# Substitutions in a minibinder against an Ignicoccus nucleotidyltransferase-like protein

The starting design is a 67-residue minibinder that sets its first and fourth helices against a loop-rich surface of a nucleotidyltransferase-like protein from Ignicoccus. All structures and binding effects are model predictions, and experiments might show otherwise.

Target sequence: MTFTLDDLIYVMKKLQEAGLDAVIIGGTSVELEARNKKFSGDLDLFPTNHYALVEEDFFRTIADEEGWEYGHTGLGTPKMVAKGPKNEVEIEFYDNIMDFYVPDEILNEAKTVEIKGVKIKKVSPEDYVVLKSRSEDPEAISIIRGVKALADSGKITLNVRKIKERLELFPETDVPLMKKRLKEAGIDV

Starting design: MNIYEQFKKYIQEGDTDGLKALADQHKEDNPKFADKFEKLREVVKENPDDIHAIVKLFQDIMHLVYR

A model of the two together, with the target as the first chain:
């Protein structure tokens, strides 16, 4: 599924008008950093003023009022198919549930980018690869390798020292596997 | 029903007794982390309407204990 920058802006503005504050935590964050005008896959959001784990009625109401399809992620959190100006945008909302974990520090330090007057919060590329290194997604290492390639080509900046620091936000028992996956993807920390 | 589904149900229903019982059950099942579940129980008892504090604490505990 592919959507444009205009689709992203439209959808984020609608969510903000409905009272939702959220951080982009998925691959769209890297695509924005690379200044892409088209985005692939889902738009993955972590709400910061509502809990996707327990506030299903809030999210369902947004979808109902906008005429967007409503469903659930594999974690049981809300999912929507939003209608952008040009393309549909599949939105997945996340919360800290089961093995899924986003430290508060990552959310609090999210970057704000302003595009055509709309303020959008996203994780840094460093925090994205750190979060992805913990993911059970079978494609996680390949995805991180792709981020490394973007940095090697100069399309984004990826600070390896910052990546090493951000691993400290996770329990000590998680860190060895995260480091191993990062190293397999070409990021030696 | 897993612990997350039980927690979600009790929060949505406002079932304070269910939340306390859930904390007590998992405290007994996890003696190494008993203090964490006791703190959850205390927050539920003393601040039953502070949903944000309860959910945040639950999420922090789950990340440390069960992952």
């Amino acid at each position: 599924m592919t959507f444009t920058l205009d689709d992203l802006i439209y959808v984020m503005k609608k969510l903000q008008e409905a009272g939702l504050d959220a951080v982009i935590i998925g691959g769209t964050s890297v695509e924005l950093e690379a200044r892409n005008k088209k985005f692939s896959g889902d738009l993955d959001l972590f709400p910061t003023n509502h809990y996707a784990l327990v506030e299903e009625d809030f999210f369902r109401t947004i979808a109902d009022e906008e005429g967007w399809e409503y469903g659930h992620t594999g974690l049981g959190t809300p999912k929507m198919v939003a209608k952008g100006p040009k393309n549909e945008v599949e939105i997945e909302f996340y919360d800290n549930i089961m093995d899924f974990y986003v430290p508060d520090e990552i959310l609090n330090e999210a970057k704000t980018v302003e595009i055509k007057g709309v303020k959008i919060k996203k994780v840094s590329p460093e925090d994205y690869v750190v979060l992805k290194s913990r993911s059970e997604d079978p494609e996680a290492i390949s995805i991180i390798r792709g981020v490394k390639a973007l940095a090697d080509s100069g399309k984004i900046t990826l600070n390896v020292r910052k990546i090493k620091e951000r691993l400290e936000l996770f329990p000590e028992t998680d860190v060895p596997l995260m480091k191993k996956r990062l190293k397999e993807a070409g990021i030696d920390v | 029903m897993n612990i997350y589904e039980q927690f979600k149900k009790y929060i949505q229903e406002g079932d304070t007794d269910g939340l306390k019982a859930l904390a007590d059950q998992h405290k007994e099942d996890n003696p190494k982390f008993a203090d964490k579940f006791e703190k959850l129980r205390e927050v539920v008892k003393e601040n039953p309407d502070d949903i944000h504090a309860i959910v945040k604490l639950f999420q922090d505990i789950m990340h440390l204990v069960y992952r």

On binder helix 1, Tyr4 lies against target Ile97 and Met98 and hydrogen-bonds to the latter's backbone. Phe7 covers target Leu53 and Val54, Ile11 also meets that valine, and Lys8 forms a salt bridge with target Glu56.

On binder helix 4, His52, Val55 and Gln59 gather around target Tyr51, with Gln59 also hydrogen-bonding to target Asp95 and the Asn96 backbone. Lys56 pairs with target Asp104, and His63 rests on target Tyr101 and Pro171. The binder's terminal Arg67 reaches target Thr173 and Asp174.

Each trial modifies the current lead, initially the starting design. Residues belong to the binder unless identified as the target's.

## Trial 1: Ile11 to Val and Lys56 to Phe

Together, Ile11 to Val and Lys56 to Phe greatly impair predicted binding. Valine shortens a side chain that touches target Val54, and phenylalanine cannot keep the salt bridge to target Asp104. Either could matter, but the variant has no reliable pose to inspect, and it is dropped.

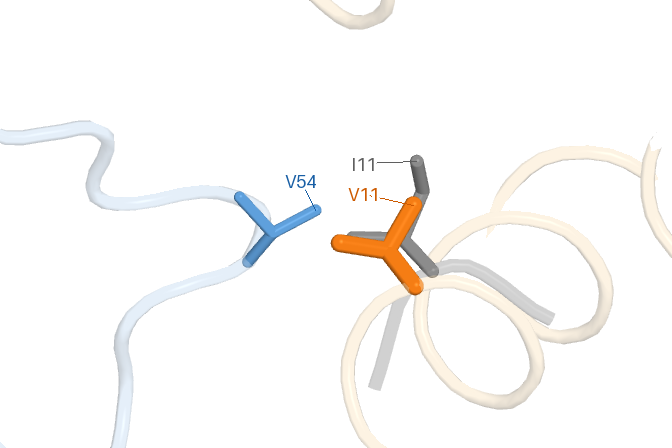
Ile11 to Val beside target Val54, with the old side chain in gray, the new one in orange and the target in blue. The close-ups each come from a single predicted structure, whose polar contacts are dashed; a bond that most other predictions lack is treated as absent in the text.

## Trial 2: Leu64 to Glu

With Leu64 to Glu, predicted affinity roughly matches that of the current lead, which is retained. Neither residue engages the target consistently. Arg67 loses its hydrogen bond to target Thr173 at no evident cost.

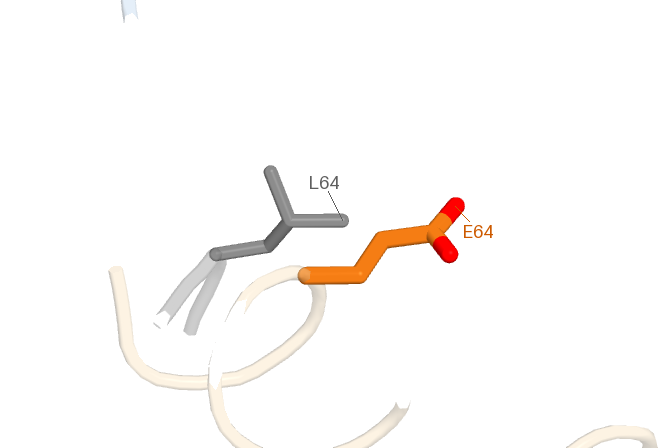
Leu64 to Glu, with no target residue near enough to draw.

## Trial 3: Lys8 to Asp and Arg67 to Lys

Introducing Lys8 to Asp and Arg67 to Lys gives much looser modelled binding, and neither is kept. Aspartate puts a negative charge where lysine pairs with target Glu56, while Lys67 has less reach than arginine toward target Thr173 and Asp174. Both are plausible costs, although the variant cannot be placed with confidence.

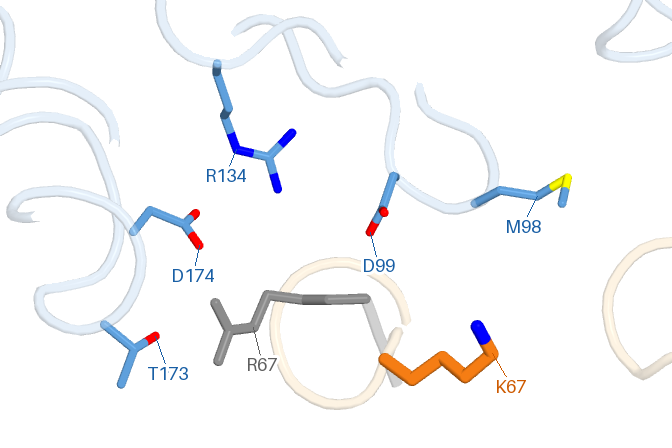
Arg67 to Lys, laid onto the earlier design's pose, near target Arg134, Thr173 and Asp174.

## Trial 4: Gln12 to Lys and Tyr66 to Met

Incorporating Gln12 to Lys and Tyr66 to Met leaves computed affinity essentially unaltered. Position 12 gives up glancing contact with target Val54 and Glu56, while Met66, unlike the tyrosine, settles against target Met98. Lys8 exchanges its salt bridge for contact with target Leu53. These shifts may offset one another, and the current lead stands.

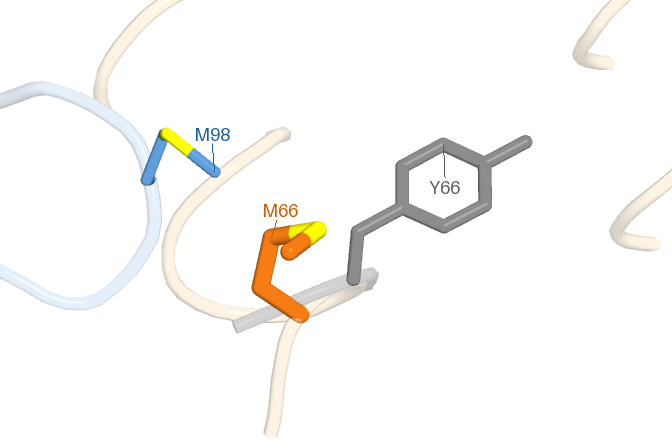
Tyr66 to Met beside target Met98.

## Trial 5: Ile11 to Met

For the Ile11 to Met variant, predicted affinity rises. Both side chains touch target Val54, but the longer, unbranched methionine may fit it more comfortably. Elsewhere, Lys8 gains a hydrogen bond to the backbone of target Gly76, Arg67 meets target Pro171, and Gln59 leaves target Tyr51. Met11 is carried forward.

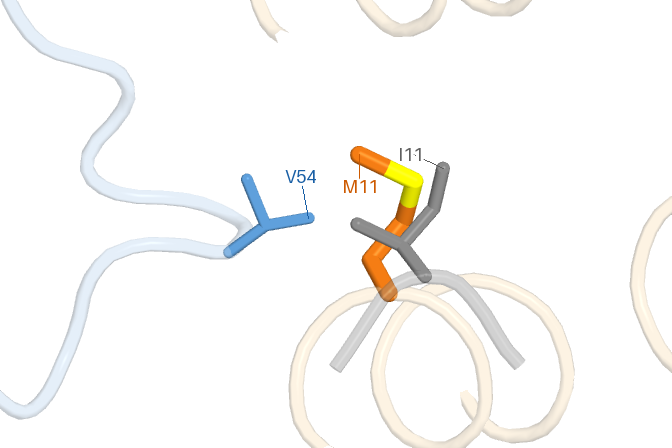
Ile11 to Met beside target Val54.

## Trial 6: Met11 to Leu

When Met11 to Leu is introduced, the modelled complex is weaker. Leucine still touches target Val54, and Gln59 returns to target Tyr51. However, Phe7, Lys8 and Val55 lose their contacts with target Leu53, Gly76 and Val54, respectively. Side-chain shape therefore appears to matter as well as hydrophobicity, and Met11 stays.

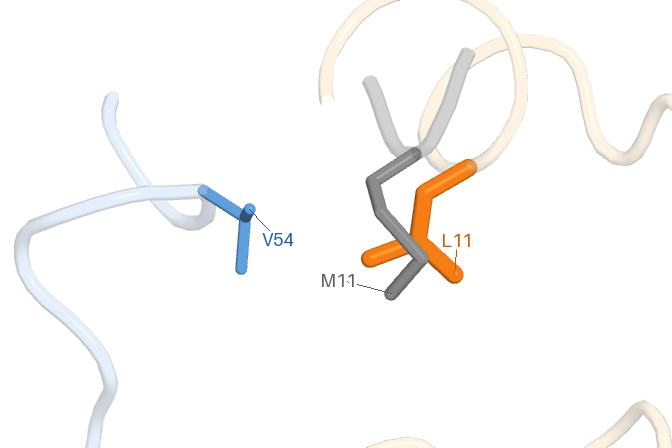
Met11 to Leu beside target Val54.

## Trial 7: Lys8 to Arg

Lys8 to Arg improves predicted binding. Lysine's salt bridge to target Glu56 and hydrogen bond to target Gly76 disappear. Arginine instead lies against that glycine and hydrogen-bonds to the backbone of target Leu53 and Leu75. Its broad guanidinium group probably suits bridging these separate loops, and Arg8 joins the current lead.

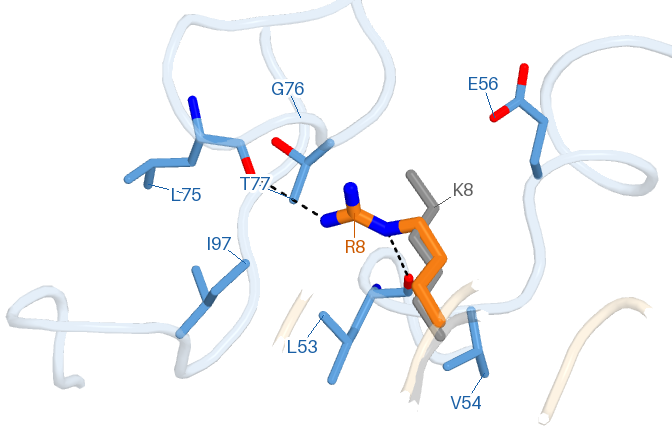
Lys8 to Arg among target Leu53, Glu56, Leu75 and Gly76.

## Trial 8: Asn2 to Met and Phe7 to Met

With Asn2 to Met and Phe7 to Met, predicted affinity decreases sharply, and both are discarded. Asn2, in the opening loop, only grazes target Met98, whereas Phe7 covers target Leu53 and Val54. Losing the ring is a plausible cause, but it is not tested alone and no dependable pose emerges.

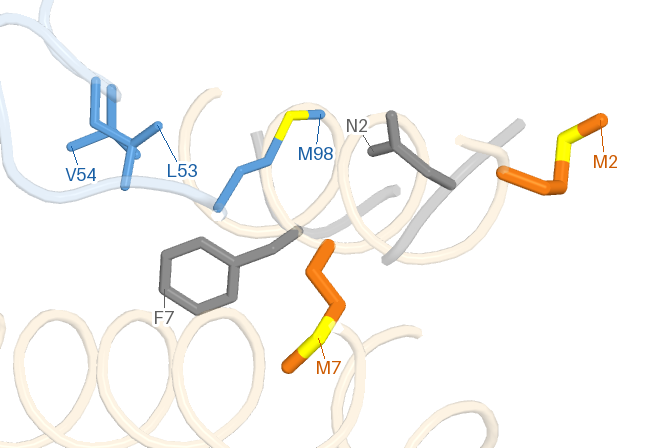
Phe7 to Met and Asn2 to Met with target Leu53, Val54 and Met98.

## Trial 9: Lys20 to Glu

Introducing Lys20 to Glu leaves modelled binding about steady. This helix 2 position makes no lasting target contact with either charge, which probably explains its tolerance. The current lead is unchanged.

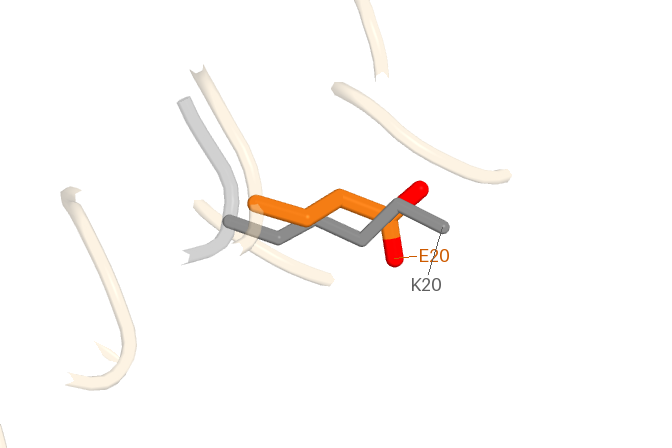
Lys20 to Glu, with no target residue near enough to draw.

## Trial 10: Met11 to Arg and Gln12 to Lys

Incorporating Met11 to Arg and Gln12 to Lys greatly reduces computed affinity, and the pair is dropped. Arg11 still reaches target Val54 but brings a charge to a nonpolar contact, while Lys12 loses glutamine's marginal contact with target Val54 and Glu56. The tolerance of Lys12 in trial 4 points toward arginine, although neither substitution is isolated.

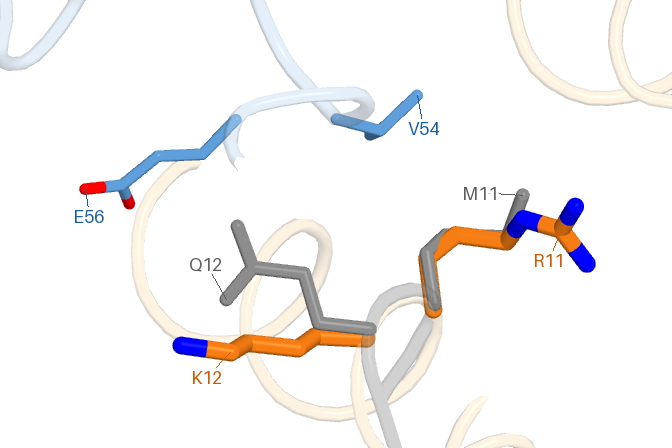
Met11 to Arg and Gln12 to Lys near target Val54 and Glu56.

## Trial 11: Arg8 to Tyr and Val55 to His

For the variant with Arg8 to Tyr and Val55 to His, predicted affinity falls steeply. Tyrosine is unlikely to reproduce arginine's backbone bridging, and histidine puts a larger, polar ring where valine meets target Tyr51 and Val54. Without a trustworthy pose, both explanations remain tentative. Neither substitution is kept.

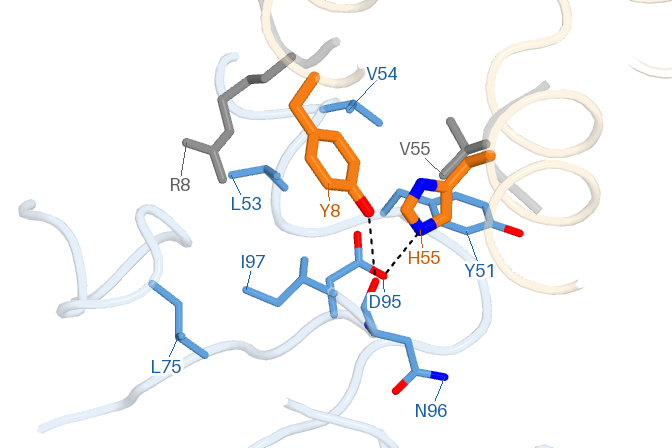
Arg8 to Tyr and Val55 to His among target Tyr51, Leu53, Val54 and Leu75.

## Trial 12: Val55 to Tyr

When Val55 to Tyr is introduced, the modelled complex is much weaker. Tyrosine keeps valine's partners, adds target Leu53 and hydrogen-bonds to target Asp95. However, Phe7 and Arg8 lose their hold on target Leu53, and the His52 hydrogen bond moves from target Tyr51 to target Glu55. The bulky ring seems to gain contacts at its neighbors' expense, and it is rejected.

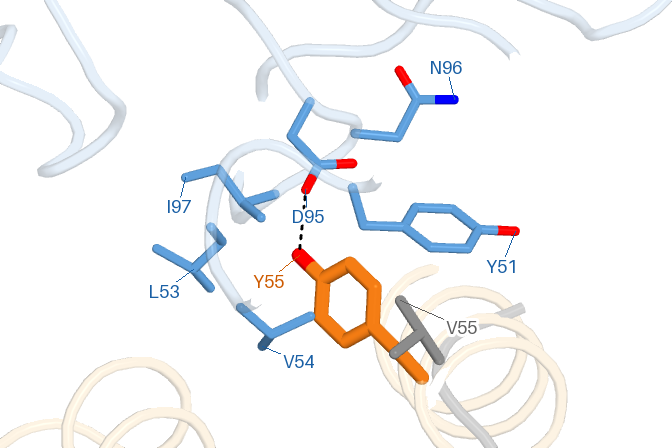
Val55 to Tyr among target Tyr51, Leu53, Val54 and Asp95.

## Trial 13: Asp17 to Glu and Val55 to Thr

Together, Asp17 to Glu and Val55 to Thr improve predicted binding, and both are carried forward. Position 17, on helix 2, has no stable target contact before or after. Thr55 keeps target Tyr51 but here loses target Val54, while Gln59 regains that tyrosine. A valine-sized residue with a hydroxyl may suit this partly polar site, though its effect cannot be separated from that of Glu17.

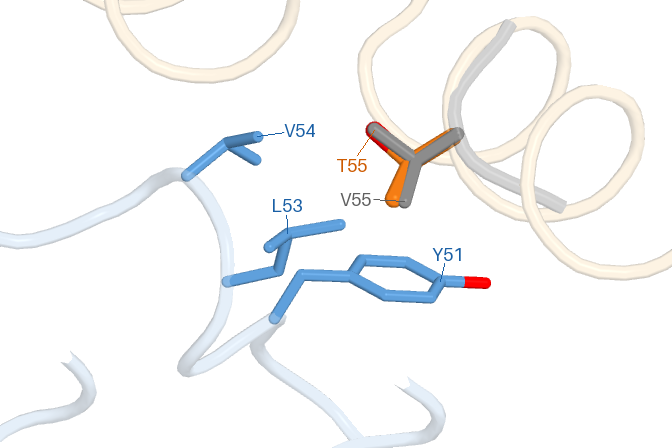
Val55 to Thr beside target Tyr51, Leu53 and Val54.

## Trial 14: Gln12 to Lys and His63 to Met

With Gln12 to Lys and His63 to Met, predicted affinity is far lower, and the current lead stands. In that lead, Gln12 now rests on target Val54, and His63 lies against target Tyr101 and Pro171. Methionine may match those rings less well than flat histidine does, but Lys12 could also contribute, and the variant's placement is uncertain.

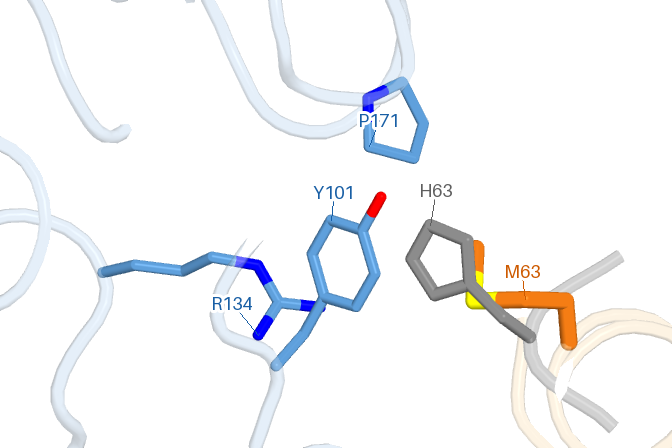
His63 to Met, laid onto the earlier design's pose, near target Tyr101, Arg134 and Pro171.

## Trial 15: Ala23 to Phe and Arg67 to Met

Introducing Ala23 to Phe and Arg67 to Met gives tighter modelled binding, and both are adopted. Arg67 pairs with target Asp174 but also sits near the positive charge of target Arg134. Methionine gives up the salt bridge, presumably relieves the repulsion, and lies against target Tyr101. Neither residue at position 23, on helix 2, holds a target contact, though a contribution from Phe23 cannot be excluded.

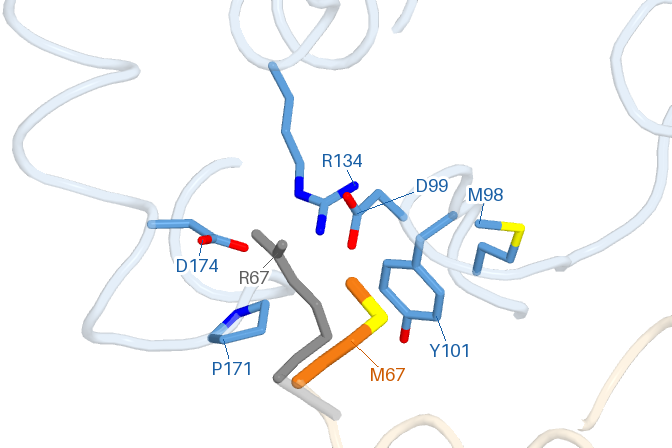
Arg67 to Met among target Tyr101, Arg134, Pro171 and Asp174.

## Trial 16: Lys56 to Ile

Incorporating Lys56 to Ile greatly reduces computed affinity, so Lys56 stays. The salt bridge to target Asp104 gives way to a faint contact with target Tyr51. Tyr4 also loses target Leu53, and His52 loses its hydrogen bond to target Glu55. The charge pair probably helps position the binder, a reading consistent with trial 1.

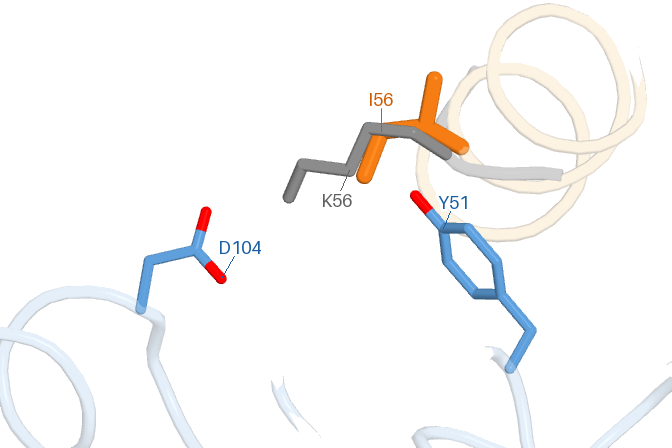
Lys56 to Ile near target Tyr51 and Asp104.

## The final design

The best design comes from trial 15 and is predicted to bind far better than the start. It carries Lys8 to Arg, Ile11 to Met, Asp17 to Glu, Ala23 to Phe, Val55 to Thr and Arg67 to Met.

Final sequence: MNIYEQFRKYMQEGDTEGLKALFDQHKEDNPKFADKFEKLREVVKENPDDIHAITKLFQDIMHLVYM

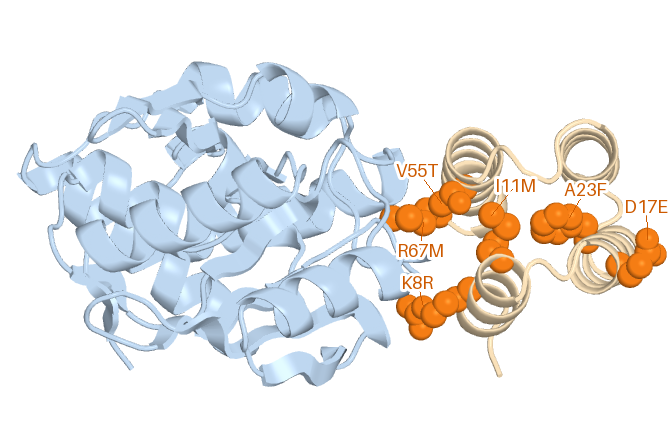
The final complex, with the target in pale blue, the binder in pale orange and side chains that differ from the start as orange spheres.

## What the target wants from a binder

On helix 1, the predictions favor nonpolar cover for target Leu53, Val54, Ile97 and Met98. The rings of Tyr4 and Phe7 supply it together with position 11, where methionine outperforms isoleucine and leucine. At position 8 they favor arginine, which bonds to the target's loop backbone.

On helix 4, they favor a compact residue such as threonine at 55 and a positive charge at 56, facing target Asp104. The best design also keeps polar His52 and Gln59 around target Tyr51, and His63 against target Tyr101 and Pro171. Neutral methionine appears to suit position 67, near target Arg134, although it and Thr55 are each supported only by a paired trial.

The clearest things to avoid are a bulky ring at 55 and loss of the lysine at 56. Paired trials also caution against aspartate or tyrosine at 8, a charge at 11, and removing the rings at 7 or 63. Substitutions at the noncontacting positions 20 and 64 leave predicted binding about the same.